The surface this nanobody covers on GrlR, a negative regulator of type III secretion from Alphaproteobacteria, is a stretch of β-strands with an adjoining loop. All structures and outcomes here are computed rather than measured, with each effect on binding judged from the interface of a predicted complex.

Target sequence: MTIRNGLYHITVEMLDGVKGGNQGVMVVRDGTLRGGDSFFYAYGTYTCANGKWKGEVTNQEHSPTFGARPIWERKVVTIGFTGTYTDEGAETDGISLAGKQSIRFKSKLRLLVPD

Starting nanobody: EVQLVESGGGLVQPGGSLRLSCAASGRTSDIFIMAWFRQAPGQEREFVAGIFLLQKKILYADSVRGRFTNSRDNSKNTLYLQMNSLRAEDTAVYYCAAIAFDDDDYGGKSVIRFYWGQGTLVTVSS

Predicted structure:
Amino acid sequence: MTIRNGLYHITVEMLDGVKGGNQGVMVVRDGTLRGGDSFFYAYGTYTCANGKWKGEVTNQEHSPTFGARPIWERKVVTIGFTGTYTDEGAETDGISLAGKQSIRFKSKLRLLVPD
Amino acid sequence: EVQLVESGGGLVQPGGSLRLSCAASGRTSDIFIMAWFRQAPGQEREFVAGIFLLQKKILYADSVRGRFTNSRDNSKNTLYLQMNSLRAEDTAVYYCAAIAFDDDDYGGKSVIRFYWGQGTLVTVSS
Repeated sequence: MTIRNGLYHITVEMLDGVKGGNQGVMVVRDGTLRGGDSFFYAYGTYTCANGKWKGEVTNQEHSPTFGARPIWERKVVTIGFTGTYTDEGAETDGISLAGKQSIRFKSKLRLLVPD
Repeated sequence: EVQLVESGGGLVQPGGSLRLSCAASGRTSDIFIMAWFRQAPGQEREFVAGIFLLQKKILYADSVRGRFTNSRDNSKNTLYLQMNSLRAEDTAVYYCAAIAFDDDDYGGKSVIRFYWGQGTLVTVSS
């Protein structure tokens, strides 16, 4: 079983010591990821098997954040992730190299519109 | 288990160059990131350069951009760091790191694990 192709809602928690996270949408299709939110667009790739998936996604600023959060000062952030999926959604744990230390990310995806 | 073997450190004059290498072996299929970090005495360990293996994206810390260059052997298991125009503030122990998701040991949950080399000392001194 592979992750279902479709449009997902995504919430992202950044474990950088700043309260709050991001919400957006993500198209998951045939090993590719495309998505975004109010400030960033995202693109990447993944592999999956047996309810587990892993991949890499790059987030780039499309609208000014003015550095309102320390990690956003970088404007481009690449995240490696692993996680699990079901017929209804997915979860990830991720990590990016930013500044002096790595930053951990957690996300949840909920299928909105299947292909 | 991932083993990292690095080499190439030494003493060099300001403005000089060094080339570090890092060879990865063992259970390398779970590695997502290979990177260089450095730590000067009394300082926090800091990111220098890295590569995300699926997208093959190479990243540099701002302090080294334009002076340091990653390159790869055709083997794909060896990463080189060419360090040019070295400065006194580049003096540090340089560590190779591999970042992997170690899964299937605990009910399918993944754990992020760092593997580190022993470090190689780079001293830039006039």

At the start, the binder's CDR2 loop lies against target E56, T58 and T78, while CDR3 reaches target T82, I95 and R104. Each step mutates the parent sequence, meaning the best design so far.

The first step makes F52L in CDR2 and D103R in CDR3. Binder F52 rests on target E56, T78 and I79, while D103 grazes target K52. Predicted affinity worsens sharply, and the parent sequence stays. No reliable pose emerges, so contacts cannot tell us why.

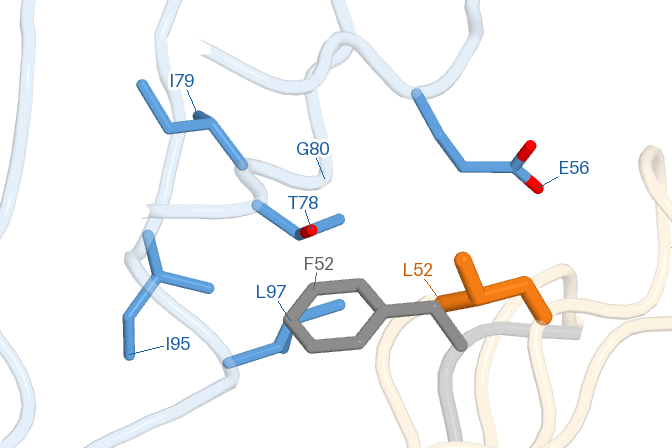
F52L near target E56, T78 and I79, with the old side chain gray, the new one orange and target residues blue. Only one of the repeated predictions is pictured each time, with dashes for its possible hydrogen bonds; the discussion ignores those that don't recur across predictions.

Next, I99F and F114E replace two CDR3 residues that both touch target I95. With this pair, the binder is expected to bind far better, and it becomes the parent sequence. F99 keeps that contact and adds target S102, while E114 forms a salt bridge with target R104. Binder I112 also gains a backbone hydrogen bond to that arginine. Broader packing and charge pairing may both contribute.

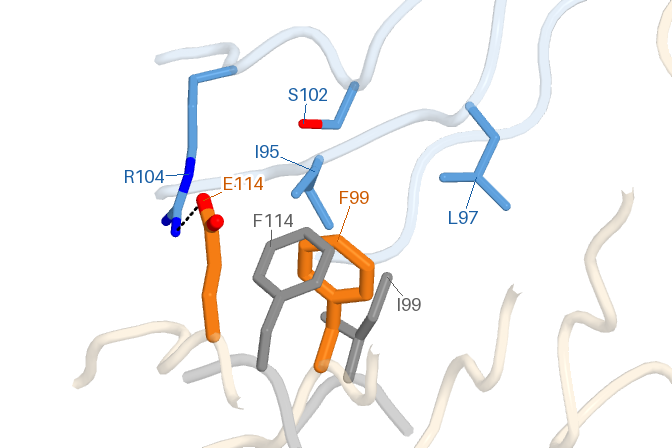
I99F and F114E beside target I95, S102 and R104.

K57H changes a CDR2 lysine hydrogen-bonded to target T58, and F99L changes the ring on target I95 and S102. Here the mutations lower predicted binding and are dropped. The pose shifts, placing H57 on target Y43 and L99 on target I95 and L97. Binder I33 and F47 lose their hold on target L97, so the rearrangement may cost more than it returns.

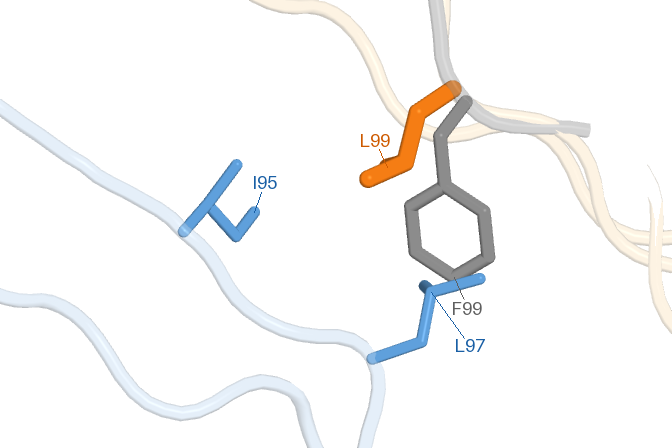
F99L near target I95 and L97, with the old binder laid onto the new pose.

F52V and L54V place two valines in CDR2, where F52 touches target E56, T78 and L97, and L54 touches target E56. Modelled affinity falls steeply, and neither is kept. There is no dependable pose to inspect, though a short valine could plausibly leave a gap where the ring sits.

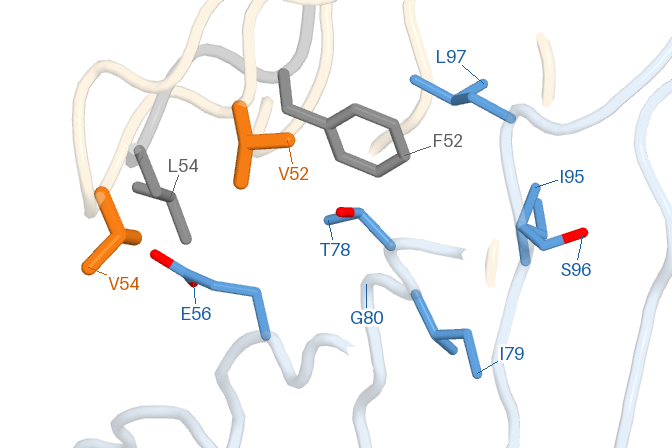
F52V and L54V near target E56, T78 and L97.

The following step repeats L54V, at the leucine touching target E56, with D104Y, at a CDR3 aspartate that brushes target K52. The binder ends up with about the same predicted affinity, and the parent sequence stands. V54 still meets target E56, while Y104 finds no lasting partner. Since valine seems tolerated at position 54, F52V is the likelier cause of the previous loss.

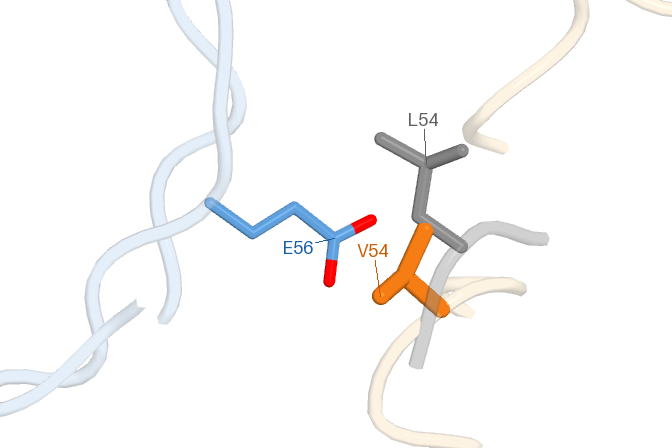
L54V beside target E56.

L53M alters a CDR2 residue in slight contact with target E56. Its companion, I112L, alters a CDR3 residue nestled against target T82, G94, I95 and R104. Together they greatly reduce computed binding and are discarded. The complex has no trustworthy pose. Leucine branches farther from the backbone than isoleucine and may fit poorly, but the two mutations cannot be separated.

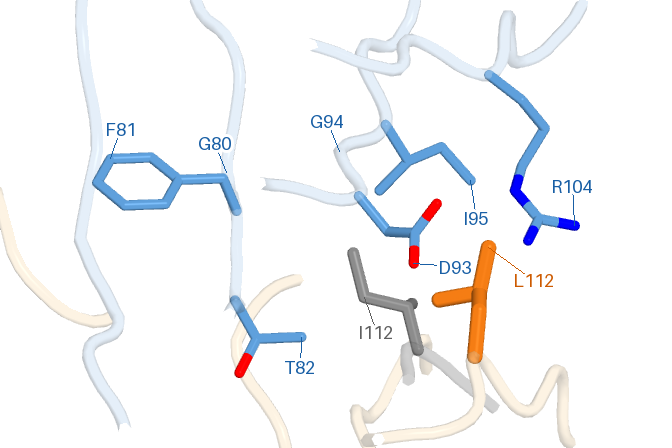
I112L among target T82, G94, I95 and R104.

L54M and S110P change the binder's leucine on target E56 and a CDR3 serine on target T82. Predicted affinity improves, and both enter the parent sequence. M54 lies along target G55 and E56, while P110 spreads over target K52, T82, G83 and T84. Proline offers a nonpolar ring and may steady the loop, although the flexible methionine could share the credit.

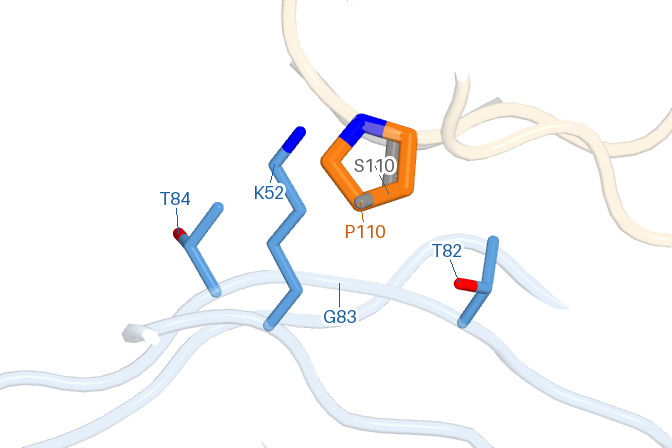
S110P beside target K52, T82, G83 and T84.

G50R in CDR2 and V111S in CDR3 replace residues that only skim target L97 and T82, respectively. This binder is expected to bind worse and is set aside. R50 hydrogen-bonds to the backbone of target L97, and S111 remains peripheral. Binder F52 loses target L97, and binder F47 loses its backbone bond to target K100, suggesting that the bulky arginine disturbs its neighbours.

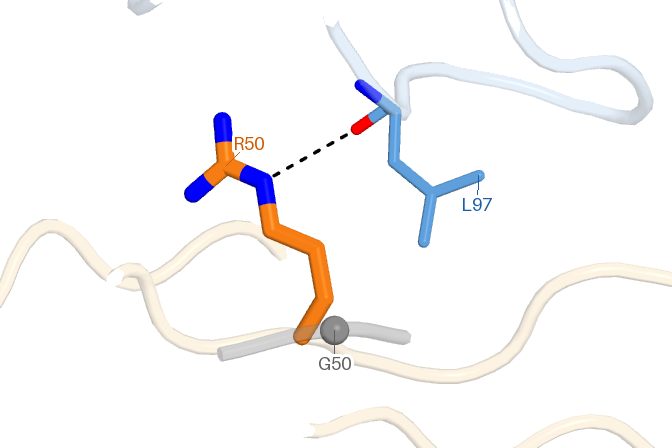
G50R beside target L97.

A35M enlarges a CDR1 residue at the edge of target L97, while F52H swaps the ring lying on target E56, T78, I79 and L97. Here predicted binding drops sharply, leaving the parent sequence in place. M35 still hardly reaches the target, and H52 retains only target T78 and L97. The smaller, more polar ring probably suits this largely nonpolar patch less well.

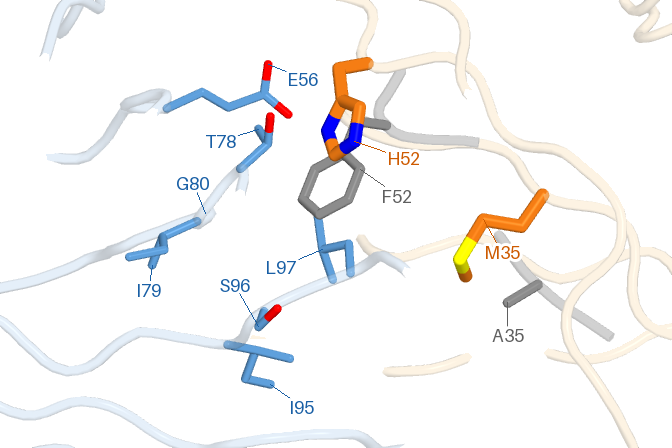
F52H and A35M near target T78, I79 and L97.

Q55S shortens a CDR2 glutamine hydrogen-bonded to target E56 and T58, and D102E lengthens a CDR3 residue with no stable contact. Computed affinity rises, and both are carried forward. S55 hydrogen-bonds to target E56, while E102 remains unengaged. Elsewhere, binder D103 gains a salt bridge and G108 a backbone hydrogen bond, both with target K52. The benefit may therefore be indirect, arising from how the loops settle.

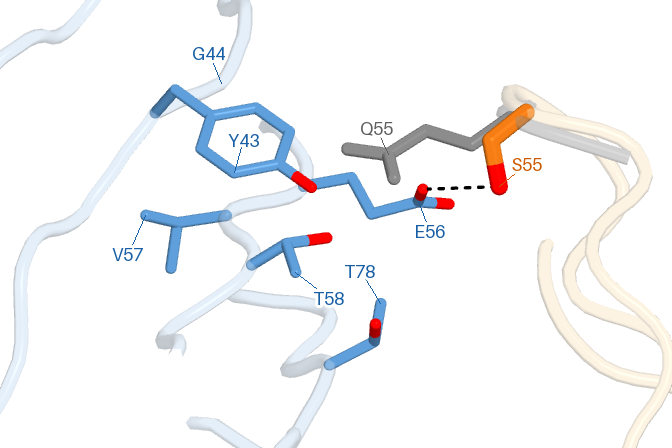
Q55S near target E56 and T58.

I33Y changes a CDR1 contact with target L97, and I112T changes the side chain against target G94, I95 and R104. The resulting binder is predicted to bind far worse and is not retained. Y33 hydrogen-bonds to the backbone of target L97, and T112 to target D93 and R104, but binder E44 and R45 lose their bonds to target Q101. New hydrogen bonds need not repay the cost of stripping water from polar groups, which may be the difficulty here.

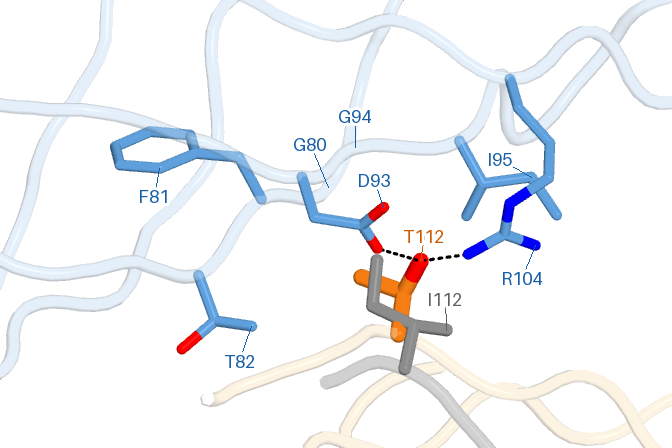
I112T among target D93, G94, I95 and R104.

D103S replaces the aspartate paired with target K52, and I112G removes the side chain on target G94, I95 and R104. These mutations lower modelled binding greatly, so the parent sequence holds. S103 still hydrogen-bonds to the lysine, but G112 makes no persistent contact. Lost nonpolar packing and a more flexible backbone are plausible causes.

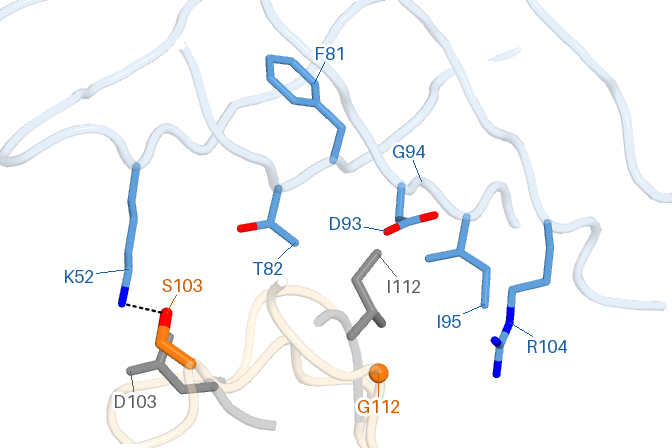
I112G and D103S near target K52, I95 and R104.

F52R and F101V replace two binder rings, the first on target E56, T78, I79 and L97, the second, in CDR3, on target K54, G80, F81 and T82. Predicted affinity is much worse, and the pair is rejected. R52 keeps only target E56 and T78, and V101 only target T82. Neither replacement seems able to cover the strands as phenylalanine does.

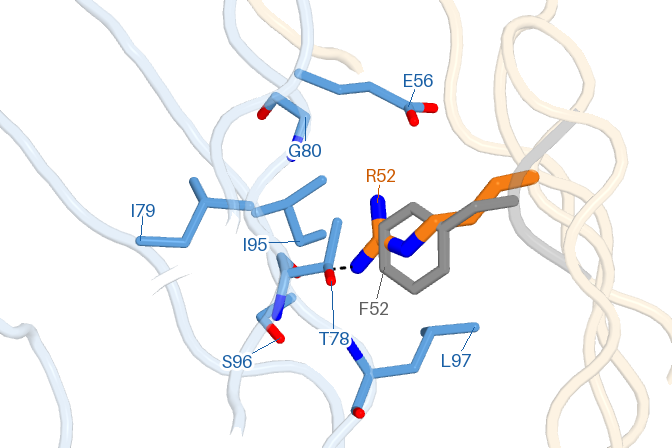
F52R near target E56, T78, I79 and L97.

M54L changes the methionine on target G55 and E56, while D103L removes the charge facing target K52. The binder is expected to bind about as well as before, and the parent sequence is unchanged. L54 touches target E56, and L103 leans on the lysine. The salt bridge appears dispensable, perhaps because lysine's hydrocarbon stem also offers packing.

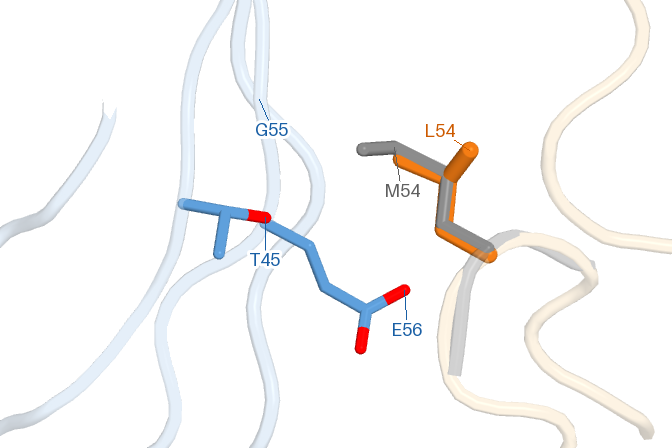
M54L beside target G55 and E56.

I33W enlarges the binder residue on target L97, and F101D puts an acid in place of the ring on target K54, G80, F81 and T82. Here computed binding falls a long way, and both are dropped. W33 touches target I79, G80, I95 and L97, while D101 hydrogen-bonds to target T82 but leaves G80 and F81. Lost ring packing, crowding by tryptophan, or both could be responsible.

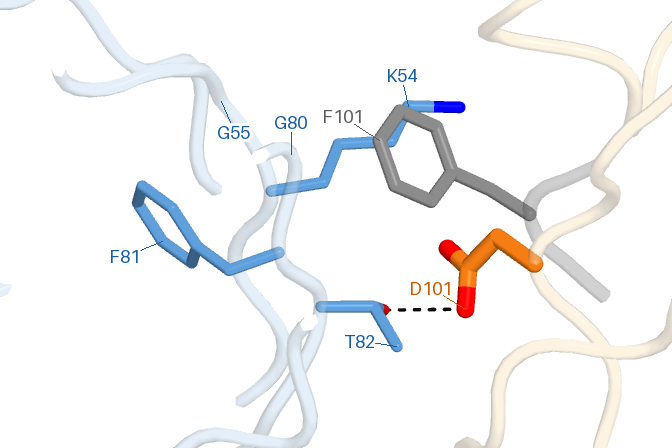
F101D near target K54, G80, F81 and T82.

The best design carries L54M, Q55S, I99F, D102E, S110P and F114E, and is predicted to bind far better than the start, with a confidently modelled interface.

Final sequence: EVQLVESGGGLVQPGGSLRLSCAASGRTSDIFIMAWFRQAPGQEREFVAGIFLMSKKILYADSVRGRFTNSRDNSKNTLYLQMNSLRAEDTAVYYCAAFAFEDDDYGGKPVIREYWGQGTLVTVSS

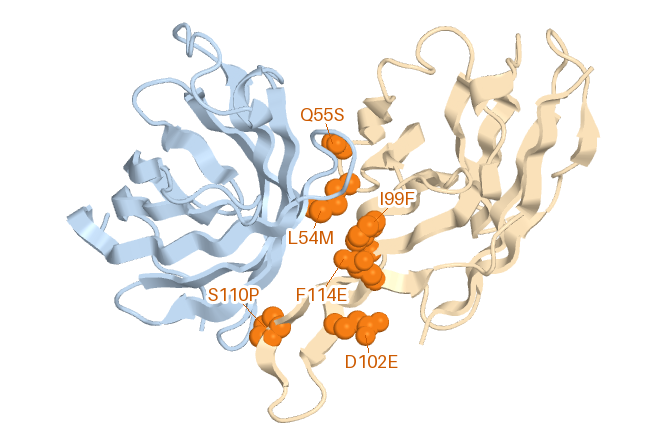
The final complex, with the target pale blue, the binder pale orange and side chains that differ from the start as orange spheres.

Against GrlR, the predictions favor a nonpolar core of contacts: binder F52 on target T78, I79 and L97, binder F101 across target G80 to T82, and binder I112 against target G94 and I95. Around it, they favor an aromatic residue at binder position 99 with an acid at 114 facing target R104, proline at 110, and a small polar residue at 55 beside target E56. These gains arise from paired mutations, so individual contributions remain uncertain. Binder position 54 appears to accept several aliphatic side chains, and 103 need not be charged.

The changes to avoid are shrinking or adding polarity at binder positions 52, 101 and 112, and probably crowding target L97 with bulky residues at 33 or 50. In these models, added hydrogen bonds do not make up for disturbed packing.